Substitutions in a nanobody against a DUF35 protein

An arginine on one of the target's strands stood out in a site otherwise rich in valine, alanine and proline. The target was a DUF35 domain-containing protein from Actinomycetes, and the binder was a nanobody (VHH). All structures and changes in binding described here were predicted by computation, and none was measured.

Target sequence: MTTGVVPVAAYLALGDRPHLSGFRCANCDAVYLLRRSACSRCGGAEFGARVDLGDTGVVTAATVVHRAPPGVHTPFVSGVVALDGGGFVRTNLTGAVDDPVAAVGRRAVMRTRPIATDATGVQAIGYEFEVPEQS

Starting nanobody: QLQLVESGGGLVQAGGSMRLSCAASGSDFDDVEGWHRQAPGKQRELVAAIDDDVTYYDDSVKGRFTISRDNTKNTVYLQMNSLKVEDTAVYYCARALEVYIIAMYWGQGTQVTVSS

Predicted structure:
């Protein structure tokens, strides 16, 4: 029997090529991962269809997180990635992030992984962004 | 430890309405709350989610279901109107801490049965 998977967020598209998705304001091109009734940048109410925002981007913020709920390993690095397709996503960061300040401005690539499994075997699939090692 | 308790399920006739509730222990962390459902033999699917004033609905329930939050009670609701037989499922509330980055917690589920 195939156990089920569920993406943790509506903007996480699973399948052969996992990616993030979102909505672009028709007036000012601001991008949001979740549909809004009005654009927070320009006040416009028109958004297009859900679009592919990709699975890569640039780290714009990074910090070490030392406190988390029970069951979550700490410390870890949390940050924000500006997606190549537009928009910003909060994410944990992995890879070359020993110095979080130095990670800002680096490119990062999304990876998916199970983050929870319930008693029936259904897995919640989350995402993280990896900063590759430099050569 | 975070605990989620659903309530409000039961039997309802098609066309009727029902409100589900999900009470949670307090949390120091930002979180996104949502409802999932699983019909017998089907995969679990996200039905609705709320992050502050931003909401998401699956196309199959848009216009019929409304997710809302009462911050004074730390409770999330799913108002289900114009119910159809295909809405029959176990409904689970879920809470994702730190915007789905770190952890996702599930409630025990509440059965909703829509009869014709």
């Amino acid at each position: 029997m195939t156990t089920g998977v569920v993406p943790v967020a509506a903007y996480l598209a699973l399948g052969d090529r996992p990616h993030l998705s979102g909505f672009r304001c028709a007036n000012c091109d601001a991008v949001y991962l979740l549909r809004r009734s009005a654009c927070s940048r320009c006040g416009g109410a028109e958004f297009g269809a859900r679009v592919d925002l990709g699975d890569t981007g640039v780290v714009t913020a990074a910090t070490v997180v030392h406190r988390a709920p029970p069951g979550v390993h700490t410390p870890f690095v949390s940050g924000v990635v500006a997606l190549d397709g537009g928009g910003f996503v909060r994410t944990n960061l992995t890879g070359a992030v020993d110095d979080p300040v130095a990670a800002v401005g680096r490119r990062a690539v999304m990876r998916t992984r199970p983050i929870a499994t319930d008693a029936t075997g259904v897995q919640a699939i989350g995402y993280e962004f990896e900063v590759p090692e430099q050569s | 430890q975070l605990q989620l308790v659903e309530s409000g399920g039961g039997l309802v006739q098609a066309g009727g309405s029902m409100r589900l509730s999900c009470a949670a222990s307090g949390s120091d962390f930002d979180d996104v709350e949502g409802w999932h459902r699983q019909a017998p033999g089907k995969q679990r699917e996200l039905v609705a989610a709320i992050d502050d004033d931003v909401t998401y609905y699956d196309d199959s329930v848009k216009g019929r279901f409304t997710i809302s939050r009462d911050n004074t009670k730390n409770t999330v609701y799913l108002q289900m109107n114009s119910l159809k037989v295909e809405d029959t499922a176990v409904y689970y509330c879920a809470r994702a801490l730190e915007v789905y980055i770190i952890a996702m917690y599930w409630g025990q589920g509440t059965q909703v049965t829509v009869s014709s």

Residues are numbered sequentially along each chain, not by an antibody scheme. The arginine, target R90, began in a salt bridge with E98 of the binder's CDR3. CDR1 lay against target R67 to P69, and CDR2 against target A10, L34 and R36. Each step made substitutions in the running best, initially the starting nanobody, and was compared with it.

Step 1. Y56G + I101L was predicted to be deleterious. In CDR2, Y56 had rested on target A10 and L34, while I101 in CDR3 had touched target N92. The variant could not be placed reliably, so no new contacts could explain the result. Glycine removes a side chain and loosens the backbone, but its effect could not be separated from the leucine's.

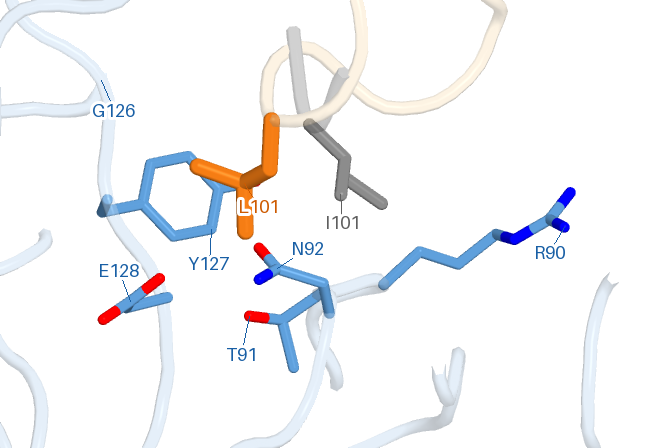
I101L, with the variant overlaid on the earlier pose, showing the old side chain in gray, the new in orange, and target residues including T91, N92 and Y127 in blue. Each close-up shows one of several predicted models, with close polar atoms joined by dashes; the text counts only contacts that most of the models share.

Step 2. A96F + I101Q + M104F increased predicted affinity and became the running best. All three lay in CDR3. A96 had made no consistent contact, whereas F96 reached target V8, A9 and Y127. Q101 added target T91 and Y127 to the N92 contact, and F104 added target A116 to V8, I115 and A124. Fuller coverage of this largely nonpolar surface probably helped, although binder E98 exchanged its salt bridge for a hydrogen bond to target Y11.

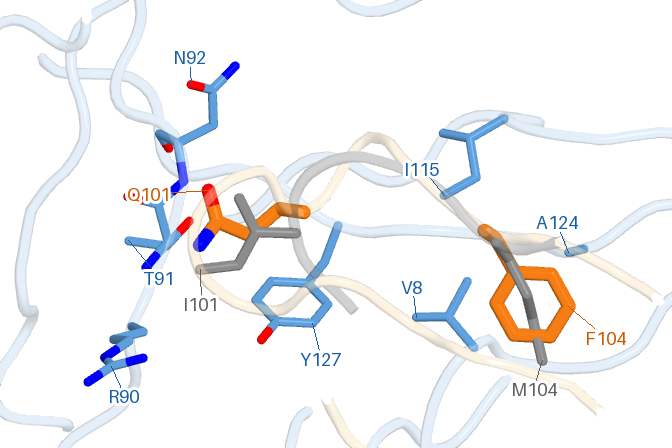
I101Q and M104F with target V8, T91, N92, I115 and Y127.

Step 3. V32I + Y100T + A103L was predicted to be neutral and was not kept. I32 in CDR1 only grazed target A9 and Y11. In CDR3, T100 gave up the tyrosine's contacts with target A68 and F76 but gained a backbone hydrogen bond to N92, and L103 settled against target P69 and V72. Gains and losses may have cancelled.

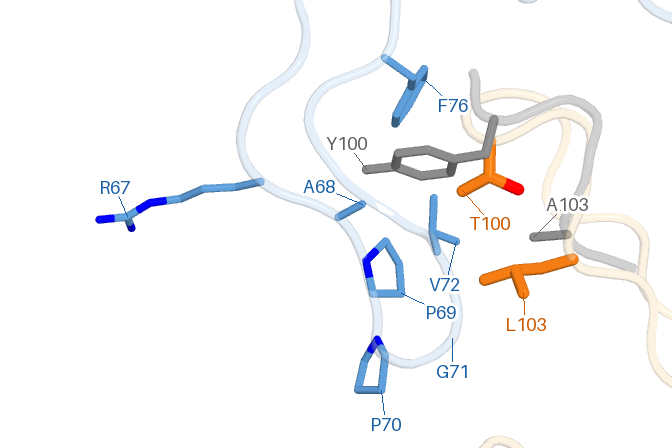
Y100T and A103L with target A68, P69, V72 and F76.

Step 4. Y56D left predicted affinity about the same, and the running best stood. The aspartate traded target A10 for F23 and L34 and formed a salt bridge with target R50. Meanwhile, binder F96 lost target A9 and binder I102 lost target I115. Those losses, or the cost of stripping water from charged groups, may have offset the bridge.

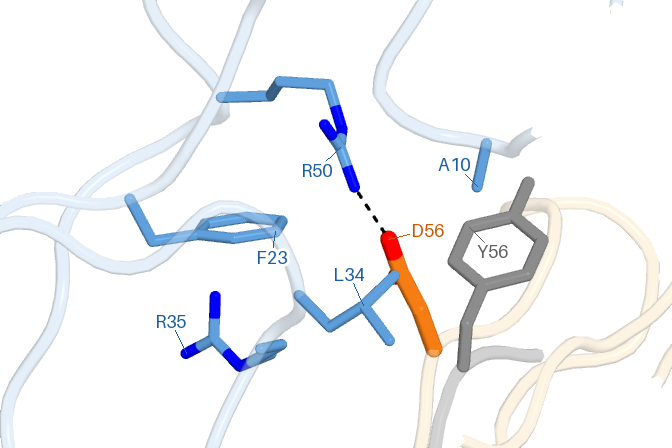
Y56D with target A10, F23, L34 and R50.

Step 5. With I102E + F104I, the modelled interaction got weaker. E102 formed a salt bridge with target R113, but lost contact with target I115 and brought its negative charge near target E128. The smaller I104 no longer reached target A116. Repulsion and reduced packing were both plausible causes, and the pair was dropped.

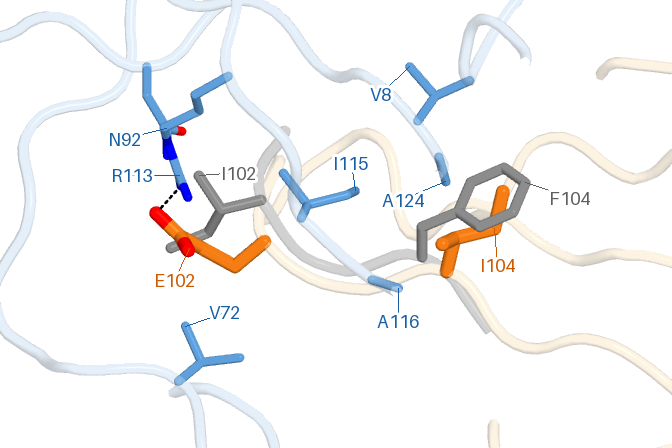
I102E and F104I with target V8, V72, R113, I115 and A116.

Step 6. Q101T + I102N gave a predicted gain and was carried forward. T101 stayed against target T91 and Y127 and hydrogen-bonded to the backbone of target N92. N102 only brushed target V72 and I115, where the isoleucine had packed. The new hydrogen bond may have contributed, and position 102 apparently did not need a hydrophobic side chain.

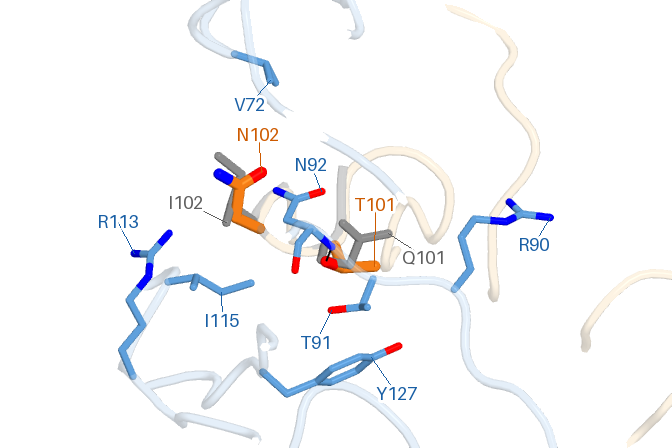
Q101T and I102N with target V72, T91, N92, I115 and Y127.

Step 7. V32I + Y56D was predicted to be beneficial and became the running best. I32 reached target Y11, where the shorter valine had made no lasting contact, and D56 again met target L34 and paired with R50. Both substitutions had appeared in neutral steps, so the benefit may have depended on combining them or on the altered CDR3.

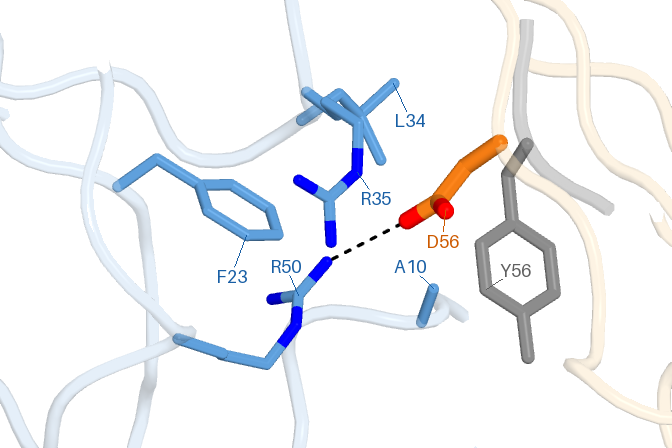
Y56D with target A10, L34, R35 and R50.

Step 8. T101L made the modelled interaction stronger and was kept. Where threonine had faced target T91 and Y127, leucine lay against V72, F76 and N92, with backbone hydrogen bonds to target N92 and R113. The valine and phenylalanine plausibly suited its larger nonpolar side chain. Elsewhere, binder D56 gained a salt bridge to target R35 and a hydrogen bond to its backbone, while binder I32 eased away from target Y11. Leucine here had been part of a predicted loss in step 1, which cast suspicion on Y56G, though the background differed.

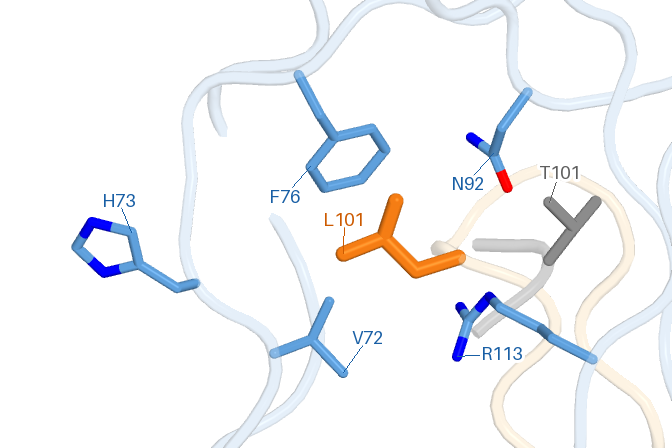
T101L with target V72, F76, N92 and R113, the earlier binder overlaid on the variant's pose.

Step 9. F96I + L97D brought a large predicted loss. I96 held on to target V8 but not A9 or Y127, and D97 scarcely met target P69, on which the leucine had rested. Both substitutions removed nonpolar packing from CDR3, so either could have been responsible.

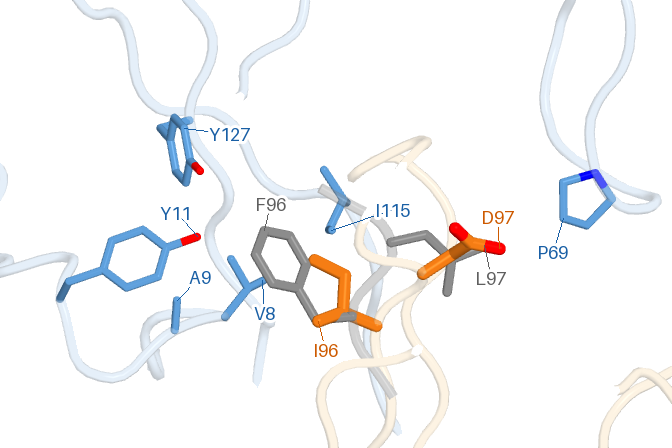
F96I and L97D with target V8, A9, P69 and Y127.

Step 10. Predicted affinity decreased sharply with E98A + Y100T. In the running best, E98 had both the hydrogen bond to target Y11 and the salt bridge with R90, and alanine could make neither. T100 lost most of the ring's packing across target V65, A68, P69 and F76. Y100T had been tolerated in step 3, which pointed tentatively to E98A.

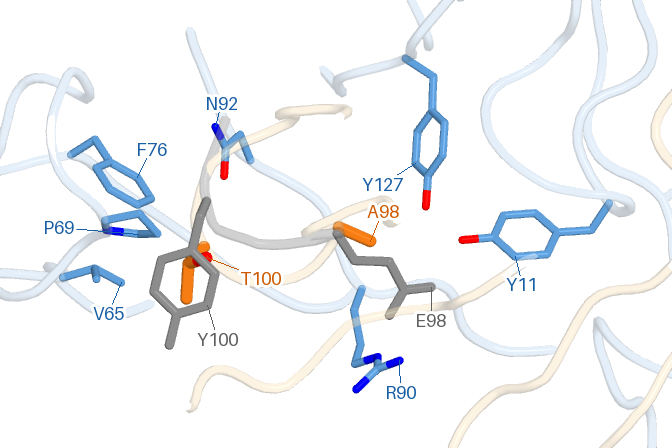
E98A and Y100T with target Y11, V65, P69, F76 and R90.

Step 11. Y57P + F96R was predicted to be strongly deleterious. In CDR2, Y57 had made a backbone hydrogen bond to target R35. This vanished with proline, which constrains the chain and lacks an amide hydrogen. R96 hydrogen-bonded to target Y11 and the V8 backbone but lost A9 and Y127. The new polar bonds evidently did not make up for the combined losses.

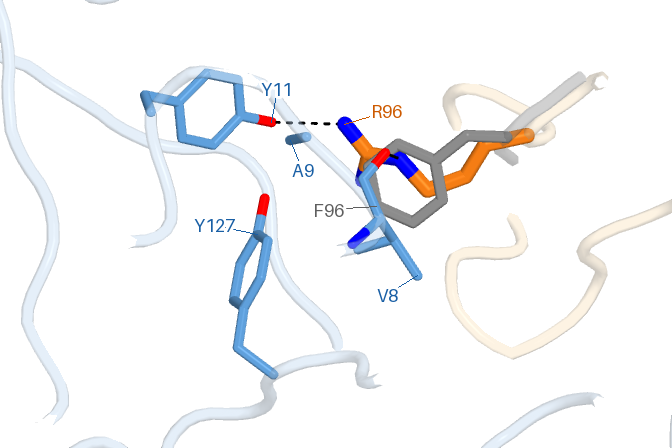
F96R with target V8, A9, Y11 and Y127.

Step 12. The modelled interaction got much weaker with F96H + E98A. Histidine, a smaller and more polar ring, retained only target V8, and A98 had no stable partner. Nonpolar packing and the salt bridge to target R90 disappeared together, so their separate costs remained unknown.

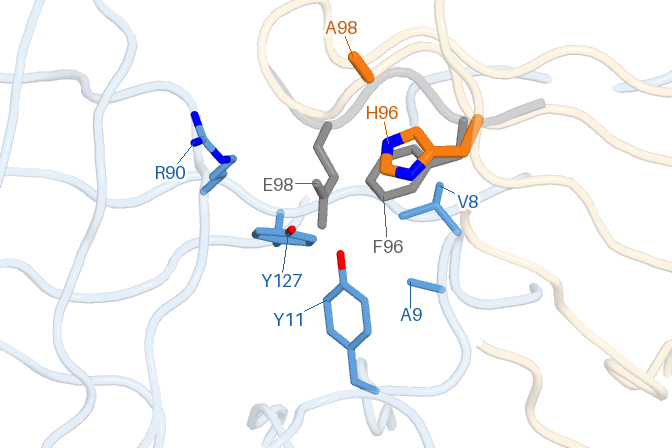
F96H and E98A with target V8, A9, Y11, R90 and Y127.

Step 13. I32F decreased predicted affinity. I32 had only skimmed target Y11 and R90, while F32 packed against target A9, Y11 and L34. However, binder D56 and K62 each lost a contact with target R35, and binder N102 lost its packing on target Y127. The bulky ring may have gained its own contacts by displacing others.

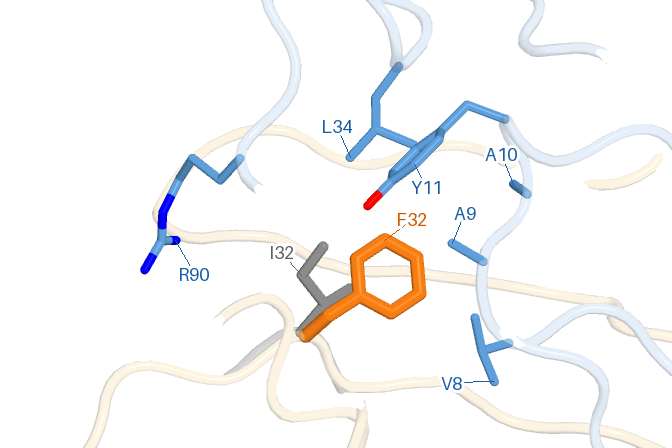
I32F with target A9, Y11, L34 and R90.

Step 14. F96G + V99L produced a large predicted loss. Glycine left the patch of target V8, A9 and Y127 without its aromatic partner. Further along CDR3, L99 still touched target R90 but lacked the valine's backbone hydrogen bonds to target S78 and N92, suggesting that the loop itself had shifted.

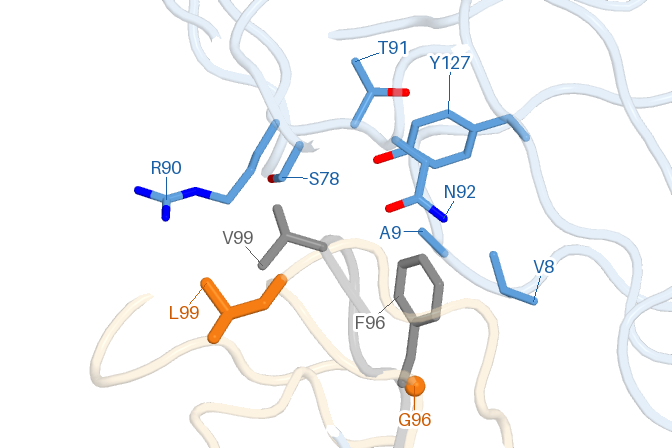
F96G and V99L with target V8, S78, R90, N92 and Y127.

Step 15. For I32A + L101Q, predicted affinity decreased steeply. A32 made no dependable contact. Q101 stayed against target V72, F76 and N92, but a hydrogen bond to the target H73 backbone replaced those to N92 and R113. A polar amide may have suited this spot less well than leucine, though the alanine could also have contributed.

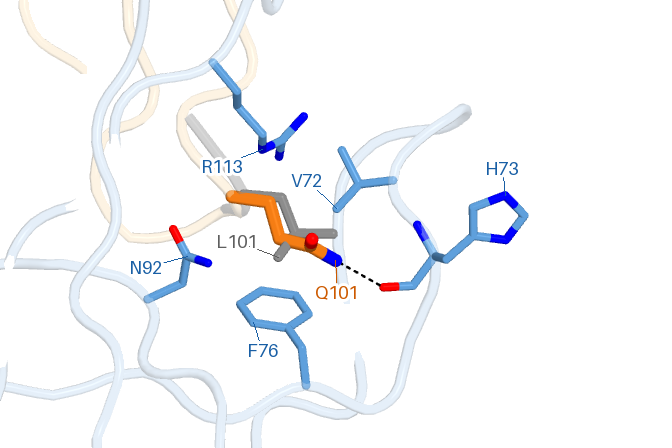
L101Q with target V72, H73, F76, N92 and R113.

Step 16. F29A + F96S + F104L was predicted to be highly deleterious. F29 in CDR1 had covered target R67 to P69, F96 had covered target V8, A9 and Y127, and F104 had lain on target V8 and A124. Without these rings no trustworthy pose emerged, so lost packing was only a likely explanation.

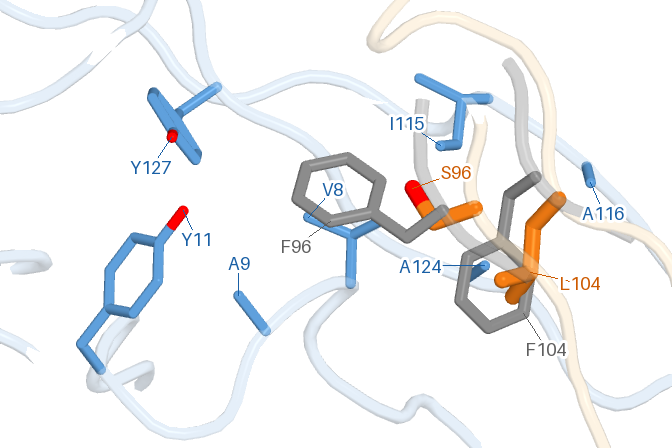
F96S and F104L with target V8, A9, A124 and Y127.

Step 17. E98L made the modelled interaction far weaker. Leucine, similar in size to glutamate but uncharged, made only glancing contact with target Y11 and R90, losing the hydrogen bond and salt bridge. Binder D56 also lost its polar links to target R35. This lone substitution gave the clearest evidence that the carboxylate at position 98 mattered.

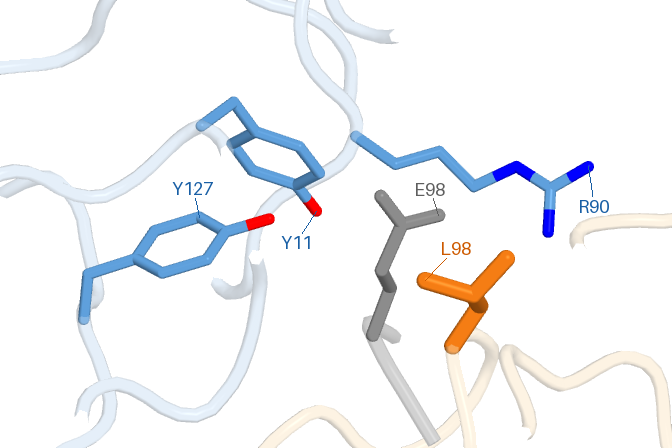
E98L with target Y11, R90 and Y127.

The best design overall came from step 8 and carried V32I + Y56D + A96F + I101L + I102N + M104F. Its predicted affinity was far higher than that of the starting nanobody, and its interface was modelled with confidence.

Final nanobody: QLQLVESGGGLVQAGGSMRLSCAASGSDFDDIEGWHRQAPGKQRELVAAIDDDVTDYDDSVKGRFTISRDNTKNTVYLQMNSLKVEDTAVYYCARFLEVYLNAFYWGQGTQVTVSS

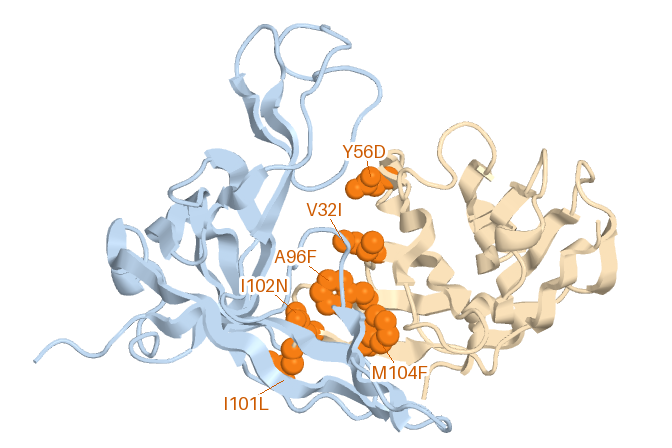
The whole final complex, with the target in pale blue, the binder in pale orange, and side chains that differ from the start as orange spheres.

The predictions favored a binder whose CDR3 set a charged anchor among nonpolar side chains. The best-supported choices, each tested alone, were glutamate at 98, facing target R90 and Y11, and leucine at 101, against target V72 and F76. Phenylalanine at 96, on target V8, A9 and Y127, was never tested alone, but every variant replacing it showed a large predicted loss. Binder F29, Y100 and F104 supplied further aromatic packing, and V99 and N102 made backbone hydrogen bonds to target N92, though their individual worth was unresolved.

Outside CDR3, the predictions favored aspartate at 56, near target R35 and R50, in combination with a medium-sized isoleucine at 32. They argued against removing the charge at 98 or putting phenylalanine at 32. Less certainly, because these came with other substitutions, they also disfavored glycine at 56, proline at 57, and acidic side chains at 97 and 102.